# Reading a Binding Surface: A Minibinder Against Molybdopterin Synthase

What does the binder have to cover? The surface is a patch where helices, strand ends and loops of the target meet, mixing greasy and aromatic side chains with acidic ones. The target is the catalytic subunit of molybdopterin synthase, from Alphaproteobacteria, an enzyme that helps build the molybdenum cofactor.

Target sequence: MIKISIQNEEFDVTAEIKQLSSKSIGAIATFCGMVRDSSKDSSLISLTLEHYPGMSEATLEEIAQKAKKEWPIDSITIVHRVGRLKPEEMIVFVGCASAHRHAAFDGCQYIMDYLKTDAPFWKAEETKGGRTWVSERENDKAAKKRWHLEESN

Starting binder, 79 residues: QYSRRVSSQNRERTVKFFRQKNPDAKISESGDYVLMEANGITLRLKGNILILIYSENLEKKLKRLNIFTRYLVKMVISQ

Predicted starting complex, target first:
Amino acid sequence: MIKISIQNEEFDVTAEIKQLSSKSIGAIATFCGMVRDSSKDSSLISLTLEHYPGMSEATLEEIAQKAKKEWPIDSITIVHRVGRLKPEEMIVFVGCASAHRHAAFDGCQYIMDYLKTDAPFWKAEETKGGRTWVSERENDKAAKKRWHLEESN
Amino acid sequence: QYSRRVSSQNRERTVKFFRQKNPDAKISESGDYVLMEANGITLRLKGNILILIYSENLEKKLKRLNIFTRYLVKMVISQ
């Protein structure tokens, strides 16, 4: 089974793990994404997450379906928060349940890798100095901001 | 012609996510028009109406688009 929830509300990881359990499950692999204050002056007030309603859910469903095609995964849960979050709050929970630990781990990692690249979420950080979009904080990109430069090509 | 009305909030999200998911996209804005070109497709917003202006070999293109852009095009071409 695949459960997808995009919500403003906090979620209960223990309850989500229990929903993934059954007699045939030998392993549940999980990931929890957290709001981390990575600013140099520890001034993060909040993280605001935006998404594309309808499309976000469809994108996550497609990612989960692909994971189930690649590995023998019985159940997948993805809970992703949106709205204003504070430091140390959970952003996302991914749970993959399988009879086999390798499938559980691989499915969970696959889902998170594709969530990072394909899902229509983006973040704005609020500090005492104002709001900043996360594109500056992506480790895979050069320091240049695409949205400030306006793509001309 | 394929078009779909979007909410004002989703209008803004459409442009932001199109740019984010298509790093080489050409995006131009003039008044209430936004033209978005990437990967052999062209989409246009006029006010809150999203329109598919151009796509060569749409069926093949859909298979090669990223998940976000594919969903956006499919949303426009469906009734």
């Amino acid at each position: 089974m695949i459960k997808i929830s995009i919500q403003n509300e906090e979620f209960d990881v223990t309850a989500e793990i229990k929903q993934l359990s059954s007699k045939s499950i030998g392993a549940i692999a999980t990931f929890c994404g957290m709001v981390r204050d990575s600013s140099k002056d520890s001034s993060l007030i909040s993280l605001t997450l935006e998404h594309y309603p309808g499309m976000s859910e469809a994108t996550l469903e497609e990612i989960a379906q692909k994971a189930k095609k690649e590995w023998p995964i019985d159940s997948i849960t993805i809970v992703h928060r949106v709205g204003r979050l504070k430091p140390e709050e959970m952003i996302v929970f991914v749970g993959c349940a399988s009879a086999h630990r390798h499938a559980a781990f691989d499915g969970c990692q696959y889902i998170m890798d594709y969530l990072k690249t394909d899902a229509p979420f983006w973040k704005a950080e609020e500090t005492k100095g104002g709001r900043t979009w996360v594109s500056e904080r992506e480790n895979d990109k050069a320091a240049k901001k695409r949205w400030h430069l306006e793509e001309s090509n | 012609q394929y078009s779909r009305r979007v909410s004002s909030q989703n209008r803004e999200r459409t442009v932001k996510f199109f740019r984010q998911k298509n790093p080489d996209a050409k995006i131009s804005e003039s008044g209430d028009y936004v033209l978005m070109e990437a990967n052999g497709i062209t989409l246009r917003l006029k006010g809150n109406i999203l329109i598919l202006i151009y796509s060569e070999n749409l069926e093949k293109k859909l298979k090669r688009l990223n998940i976000f852009t594919r969903y956006l095009v499919k949303m426009v071409i469906s009734q």

On the target, the strands bring Glu50, His51, Phe121 and Trp122 to this patch, and the loops bring Tyr52, Pro53, Ala119 and Pro120. Helices add Met55, Ala58, Thr59, Glu62, Ile63, Thr117 and Asp118. Greasy faces reward greasy partners, while acids reward positive charge or hydrogen bonds.

Structures and outcomes alike are computed, with a model's judgement of the interface standing in for binding; nothing here is measured. The starting binder is the first current lead, and the model cannot place it reliably on the target. Each candidate is compared with the current lead of its moment.

## 1. R13H with L72A

Q: Would R13H together with L72A be considered an affinity-maturing change?

A: No, the pair is predicted to erode affinity, and the current lead stays. Arg13 sits in the binder's helix 1 and Leu72 in its helix 3. Histidine carries less positive charge than arginine, and alanine is a much smaller greasy residue than leucine. Neither version has a reliable pose, so contacts cannot say which loss matters.

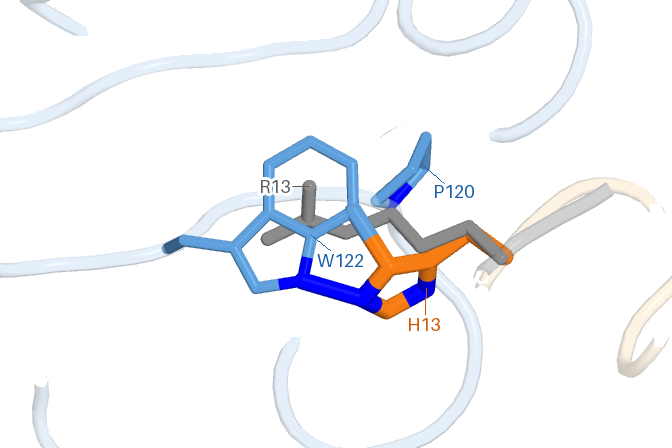
The R13H mutation near target residues Pro120 and Trp122, with the old side chain gray, the new one orange and the target's residues blue. These views use one predicted model apiece and draw its polar contacts as dashes; only those that persist from model to model count as bonds in the text.

## 2. F17D with I67R

Q: What happens to binding in the variant carrying F17D and I67R?

A: It likely goes down, so the current lead is kept. Phe17 is in helix 1 and Ile67 in helix 3, and both swap a greasy side chain for a charged one. A plausible reason is that charge is costly where a greasy surface is needed, but with no dependable pose on either side, that remains a guess.

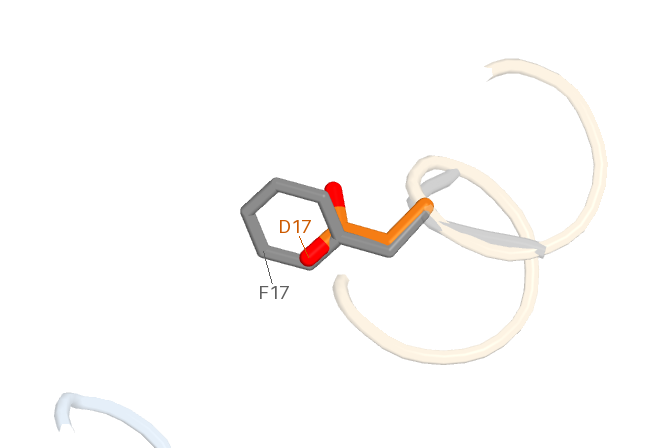
The F17D mutation, with no target residue close enough to be drawn.

## 3. R13G with F17Y

Q: Is the R13G and F17Y variant a poorer binder of the target than the current lead?

A: Yes, a poorer binder by prediction, and it is set aside. Glycine removes the whole Arg13 side chain and tends to loosen a helix. Tyrosine keeps the ring of Phe17 but adds a polar hydroxyl. Either could hurt; the two come together, and the uncertain poses do not separate them.

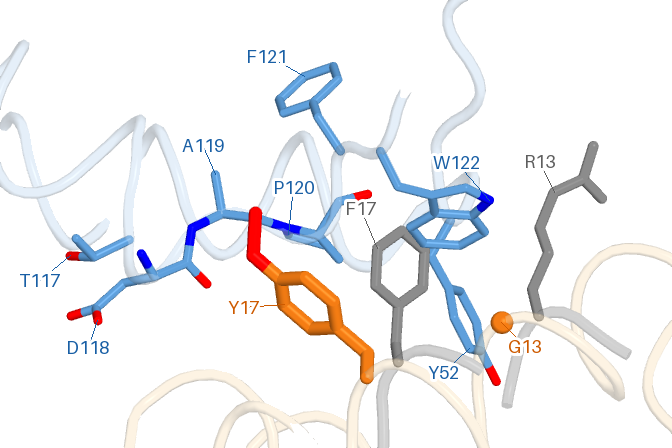
The F17Y and R13G mutations near target residues Tyr52, Asp118, Pro120, Phe121 and Trp122.

## 4. F17L, K21Y and F68Y

Q: Is binding to the target worse or better with F17L, K21Y and F68Y?

A: Worse, the model expects, and the current lead holds. Phe17 and Lys21 share helix 1, while Phe68 lies in helix 3. Leucine gives up an aromatic ring, the new Tyr21 trades a charge for a bulky ring, and Tyr68 adds a hydroxyl. No trustworthy contacts exist before or after, so the result stays unexplained.

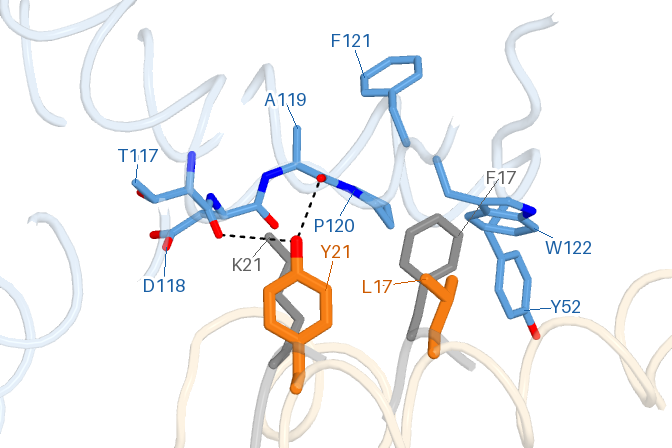
The K21Y and F17L mutations near target residues Tyr52, Asp118, Pro120, Phe121 and Trp122.

## 5. R13G, T14N and F17S

Q: Do R13G, T14N and F17S reduce the binder's affinity for the target?

A: Yes, they are predicted to reduce it, and none is carried forward. All three lie in helix 1. Serine is small and polar where phenylalanine is large and greasy, so lost greasy surface is a reasonable suspect. Still, Arg13 and Thr14 change too, and the model offers no firm pose to settle the matter.

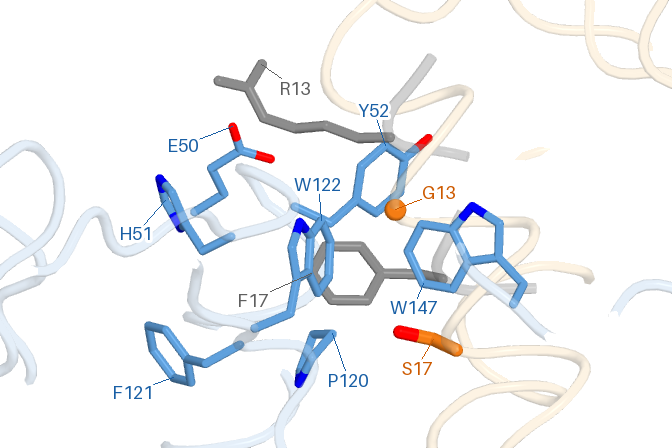
The F17S and R13G mutations near target residues Glu50, His51, Tyr52, Pro120, Phe121, Trp122 and Trp147.

## 6. L72P

Q: Would L72P be considered an affinity-maturing change?

A: No, it is predicted to erode affinity, and the current lead remains. This mutation stands alone, so the loss belongs to it. Proline fits poorly inside a helix, and Leu72 sits in helix 3; a disturbed helix is the likely reason, though no reliable contacts are there to confirm it.

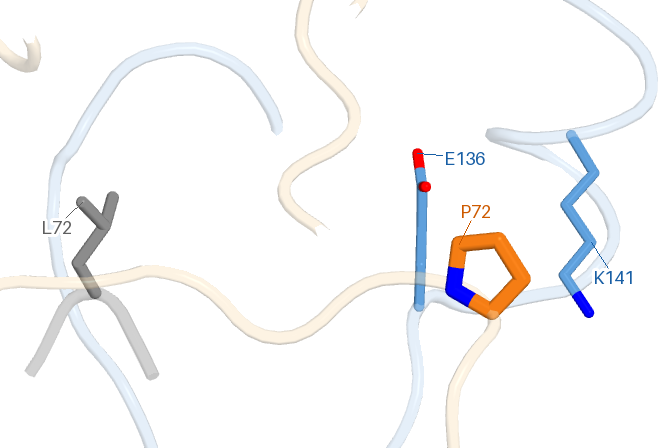
The L72P mutation near target residues Glu136 and Lys141.

## 7. K21L

Q: What happens to binding in the K21L variant?

A: It likely goes up, and by a large margin, so this candidate becomes the current lead. Lys21, in helix 1, has no dependable contact beforehand. Its replacement, Leu21, packs against the target's Trp122 in a pose the model can now place. The probable reason is that a greasy side chain suits this large aromatic residue better than a charged one. The mutation is alone, so it earns the credit.

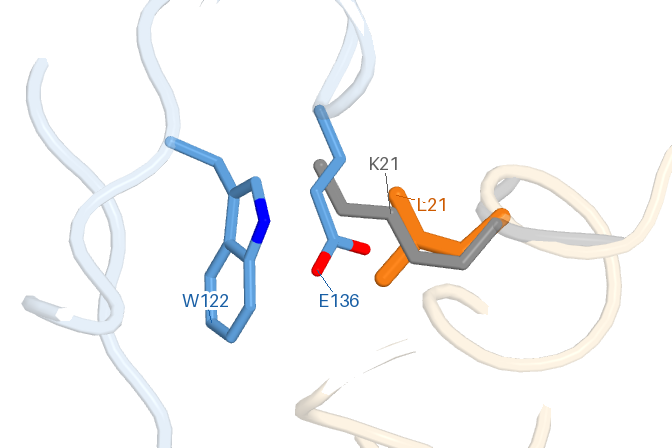
The K21L mutation near target residues Trp122 and Glu136.

## 8. N66L with L72Q

Q: Is the N66L and L72Q variant a poorer binder of the target than the current lead?

A: Yes, a far poorer binder by prediction, and the current lead stays. Asn66, in a loop, has no lasting contact with the target, and Leu72 only grazes Tyr52. With both changed, the model loses its grip on the pose. Such slight contacts do not explain so large a drop, though glutamine does put a polar group where leucine was greasy.

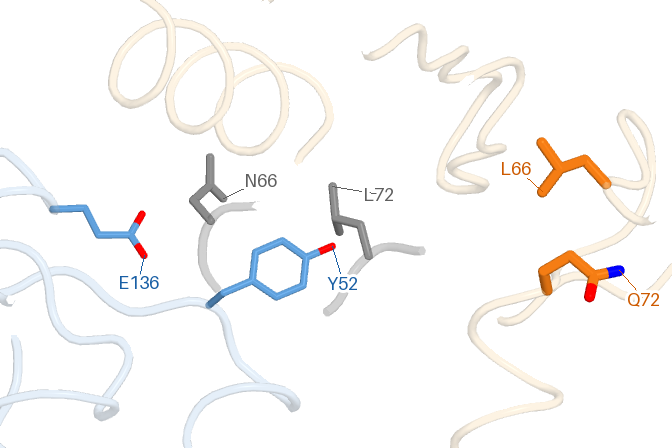
The L72Q and N66L mutations near target residues Tyr52 and Glu136.

## 9. T14I, L21Q and N57D

Q: Is binding to the target worse or better with T14I, L21Q and N57D?

A: Much worse, according to the prediction, so nothing is carried forward. In the current lead, Thr14 hydrogen-bonds to Tyr52 and Leu21 packs on Trp122, while the loop residue Asn57 has no steady partner. Isoleucine cannot make a side-chain hydrogen bond, and glutamine is polar where leucine was greasy. Both losses probably count, but their shares are unknown, and the pose becomes unreliable.

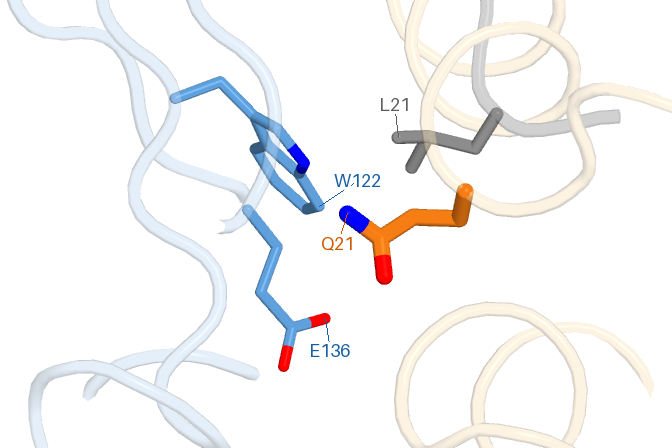
The L21Q mutation near target residues Trp122 and Glu136.

## 10. N10P

Q: Does N10P reduce the binder's affinity for the target?

A: Yes, it is predicted to reduce it, and the current lead stands. Asn10, in helix 1, packs on Tyr52, and its side chain hydrogen-bonds to the backbone of Pro53. Pro10 keeps neither contact, most likely because its side chain cannot hydrogen-bond. The pose shifts as well: the binder's Gln9 picks up Tyr52 and Pro53, but Phe68 trades Trp122 for Met55, and Gln20 loses Trp133.

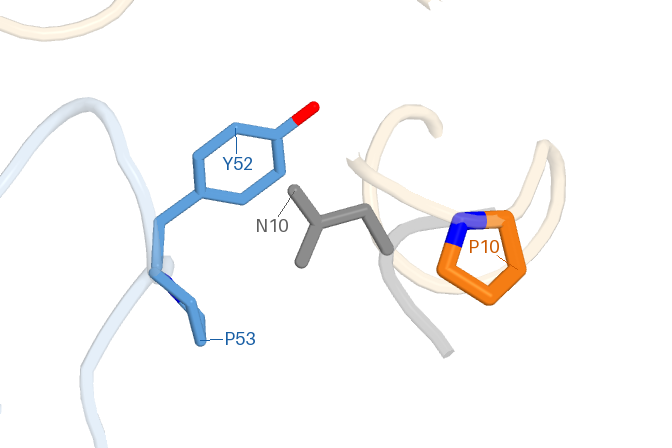
The N10P mutation near target residues Tyr52 and Pro53.

## 11. L21Y with F68Y

Q: Would L21Y together with F68Y be considered an affinity-maturing change?

A: No, the pair is predicted to erode affinity severely, and it is dropped. Leu21 packs on Trp122, and Phe68 packs on both Tyr52 and Trp122. Each tyrosine brings a polar hydroxyl to a greasy contact, which may be the trouble. The model no longer finds a reliable pose, so the two cannot be told apart.

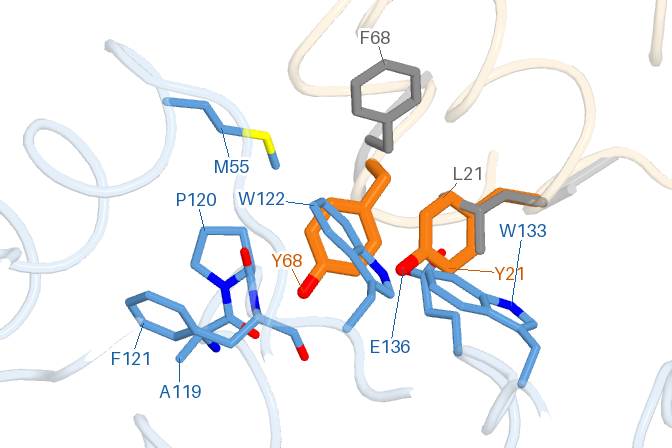
The F68Y and L21Y mutations near target residues Met55, Ala119, Pro120, Phe121 and Trp122.

## 12. N66H with Y71F

Q: What happens to binding in the variant carrying N66H and Y71F?

A: It likely goes down, and far down, leaving the current lead in place. Position 66 has no steady contact before or after. Tyr71, in helix 3, packs on Tyr52 and Met55 and hydrogen-bonds through its side chain to the backbone of Met55. Phe71 keeps the packing but, lacking the hydroxyl, loses the hydrogen bond. That is a likely part of the cost, though the pose also moves and Phe17 lets go of Glu50.

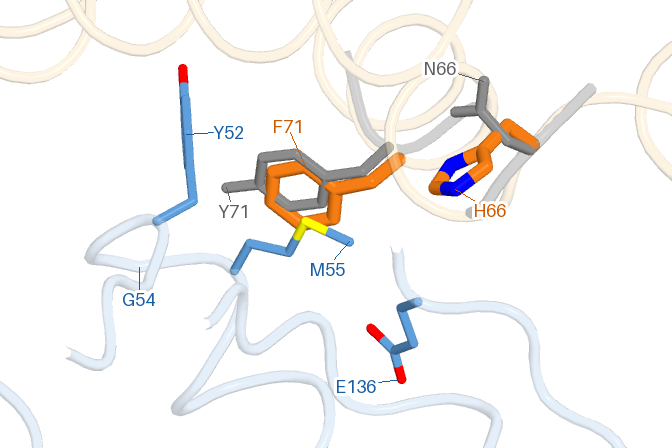
The Y71F and N66H mutations near target residues Tyr52, Gly54, Met55 and Glu136.

## 13. N10F with R19V

Q: Is the N10F and R19V variant a poorer binder of the target than the current lead?

A: Yes, a much poorer binder by prediction, so the current lead is unchanged. Asn10 has its packing on Tyr52 and its hydrogen bond to the Pro53 backbone to lose; Arg19, also in helix 1, has no lasting contact. Phenylalanine's side chain cannot make that hydrogen bond, which probably hurts. With the pose uncertain, Val19 cannot be cleared of blame.

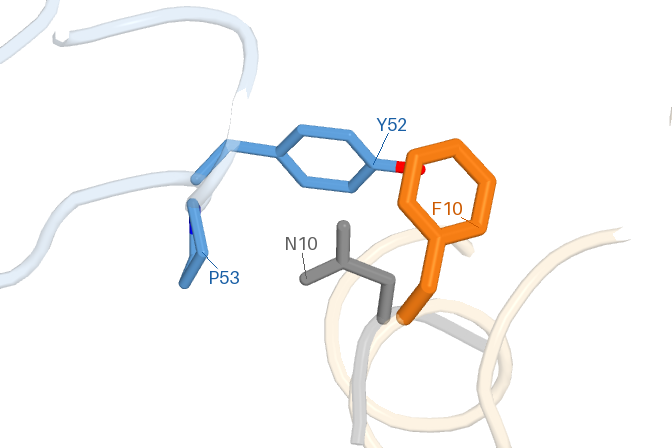
The N10F mutation near target residues Tyr52 and Pro53.

## 14. N10F with L21A

Q: Is binding to the target worse or better with N10F and L21A?

A: Far worse, the model predicts, and neither mutation is kept. Phe10 again gives up the side-chain hydrogen bond to Pro53's backbone, while Ala21 offers much less greasy surface to Trp122 than Leu21 does. Either loss could matter. The pose is no longer dependable, and the pairing hides each one's share.

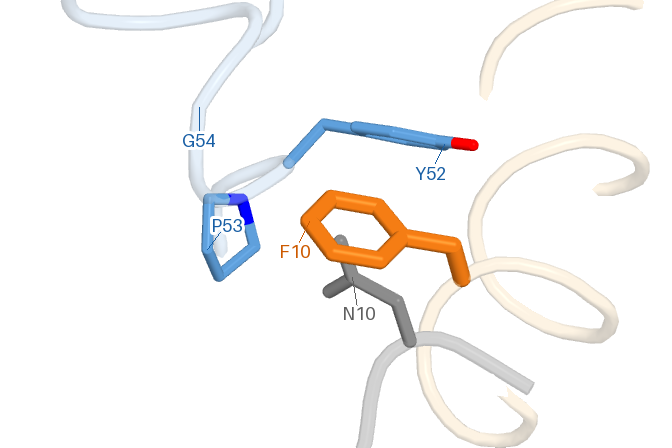
The N10F mutation near target residues Tyr52, Pro53 and Gly54.

## 15. L72V

Q: Does L72V reduce the binder's affinity for the target?

A: Yes, it is predicted to reduce it, and the current lead stays. This is a mild, solitary mutation from one greasy residue to a slightly smaller one. Both Leu72 and Val72 only brush Tyr52, so the local contact does not explain the loss. The pose as a whole shifts, but why that costs binding is unclear.

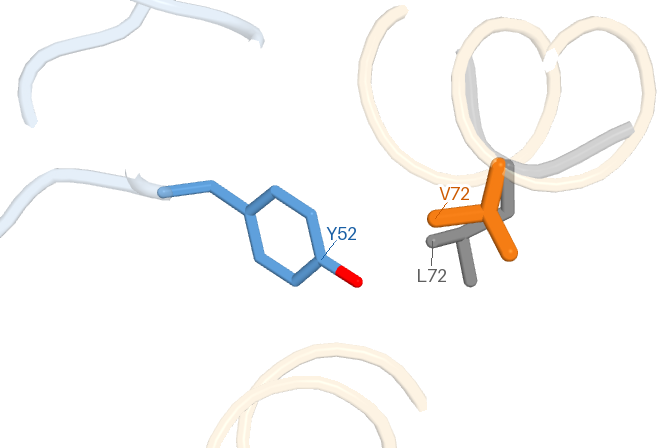
The L72V mutation near target residue Tyr52.

## 16. Y54D, I67V and Y71Q

Q: Would Y54D, I67V and Y71Q together be considered an affinity-maturing change?

A: Yes, they are predicted to mature affinity, a plain gain, and all three enter the new current lead. Position 54, in a loop, has no steady contact either way. Ile67 packs on Met55 and Asp118; Val67 keeps only Asp118. Tyr71 gives up Tyr52 and the Met55 backbone, while Gln71 packs on Met55 and Asp118 and hydrogen-bonds through its side chain to Asp118's backbone. The pose shifts, and Arg70 gains a hydrogen bond to the backbone of Thr117, while Phe17 loses His51 and Tyr52. New polar contacts may drive the gain, but no single mutation can claim it.

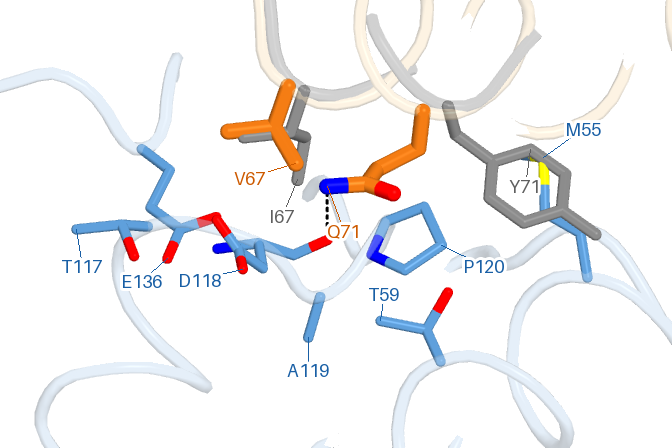
The I67V and Y71Q mutations near target residues Met55, Thr59, Thr117, Asp118 and Pro120.

## 17. L21Y, L65Q and L72Y

Q: What happens to binding in the variant carrying L21Y, L65Q and L72Y?

A: It likely goes down, by a large margin, so the current lead is retained. Leu21 packs on Trp122, and Leu72 now packs on Tyr52 and Met55; Leu65, in a loop, has no steady contact. All three turn from greasy to more polar, a likely handicap at the two contact positions. The model finds no reliable pose, so the blame stays shared.

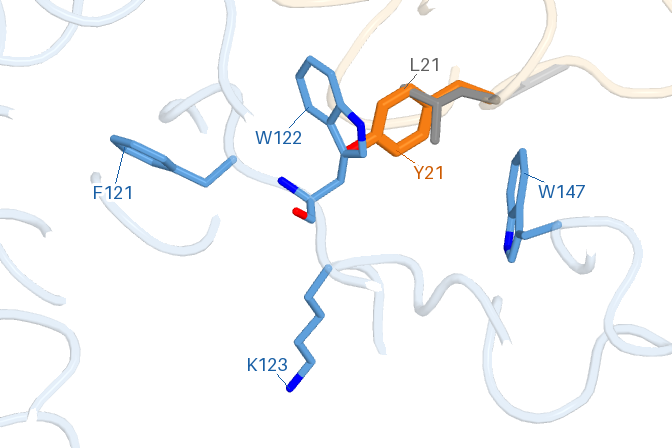
The L21Y mutation near target residues Phe121, Trp122, Lys123 and Trp147.

## 18. T14V with Q71Y

Q: Is the T14V and Q71Y variant a poorer binder of the target than the current lead?

A: Yes, a far poorer binder by prediction, and the current lead holds. Thr14 hydrogen-bonds to Tyr52, which valine's side chain cannot do. Gln71 packs on Met55 and Asp118 and bonds to the Asp118 backbone; the bulkier Tyr71 has no dependable contact here. The lost hydrogen bonds are a fair suspicion, with the two mutations unseparated.

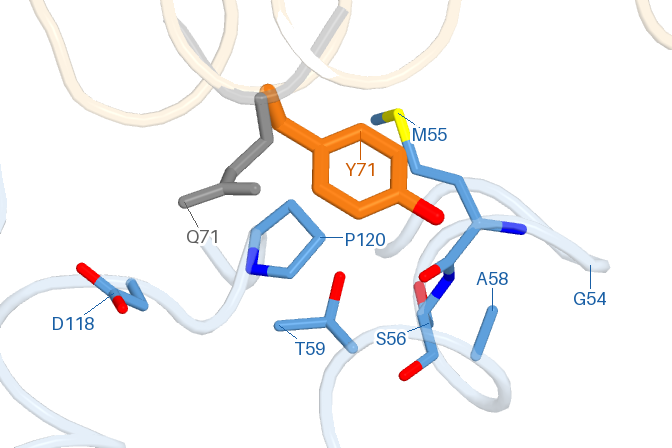
The Q71Y mutation near target residues Met55, Ala58, Thr59, Asp118 and Pro120.

## 19. V6L with K16R

Q: Is binding to the target worse or better with V6L and K16R?

A: Much better, the model predicts, and both mutations join the current lead. Position 6, in a loop, merely skims Tyr52 before and after. Lys16, in helix 1, hardly meets Glu50, whereas Arg16 forms a salt bridge with it and packs on Trp122. The pose shifts too: Phe17 gains His51, Tyr52 and Pro120, while Asn10 loses its hydrogen bonds to Tyr52 and Pro53. Opposite charges probably help at position 16, though V6L arrives alongside.

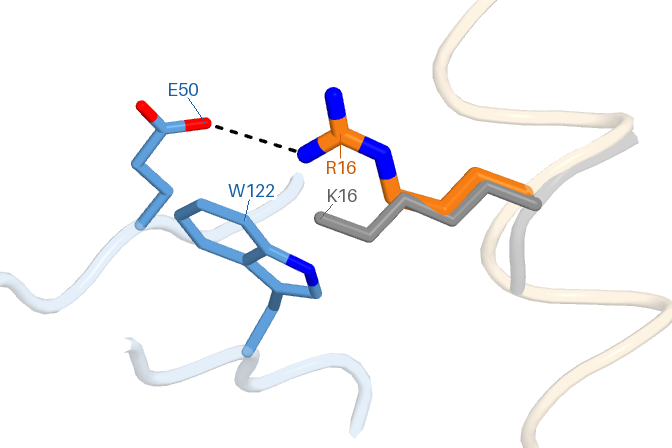
The K16R mutation near target residues Glu50 and Trp122.

## The final lead

The last current lead is the overall best, predicted to bind far better than the starting binder. It carries V6L, K16R, K21L, Y54D, I67V and Y71Q.

Final binder sequence: QYSRRLSSQNRERTVRFFRQLNPDAKISESGDYVLMEANGITLRLKGNILILIDSENLEKKLKRLNVFTRQLVKMVISQ

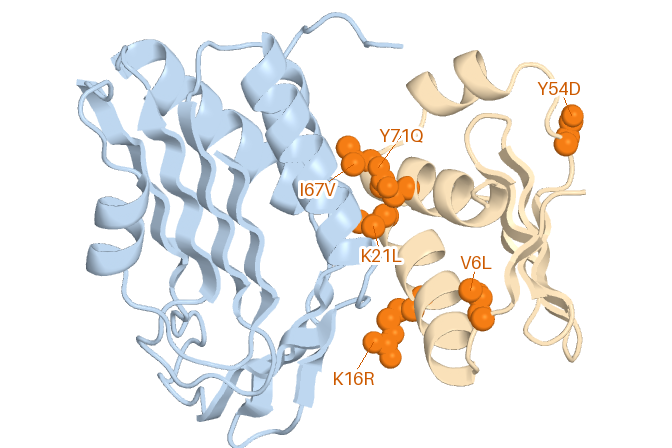
The whole final complex, with the target pale blue, the binder pale orange and the side chains that differ from the start shown as orange spheres.

## What this target wants from a binder

Which positions carry the modelled interface? Mostly helix 1 and helix 3. The predictions favor a greasy core. Phe17 reaches His51, Tyr52, Pro120, Phe121 and Trp122, and Phe68 meets Tyr52, Met55 and Pro120. Every replacement tried at either position does worse, though always in company. Position 21 gives the clearest lesson: leucine alone brings a large predicted gain over lysine, and it ends up packed on Asp118, Ala119 and Pro120. Combinations placing tyrosine, glutamine or alanine there all fall. Leucine is also favored at 72, where proline and valine each lose on their own.

Around that core, the predictions favor selected polar groups. Arg16 pairs with Glu50, Thr14 hydrogen-bonds to Tyr52, and Gln71 and Arg70 both engage Glu62. The evidence for 14, 16 and 71 comes from combined mutations, so it is suggestive only. Asn10 is worth keeping, since proline alone loses there, yet its hydrogen bonds are not indispensable: the final lead does without them and still packs on Tyr52.

What should a designer avoid? The predictions advise against proline at 10 or 72, and they counsel caution about polar or charged replacements at the greasy contact positions. They also advise checking the whole pose, because a mild mutation can shift it and cost predicted affinity with no visible change in its own contact.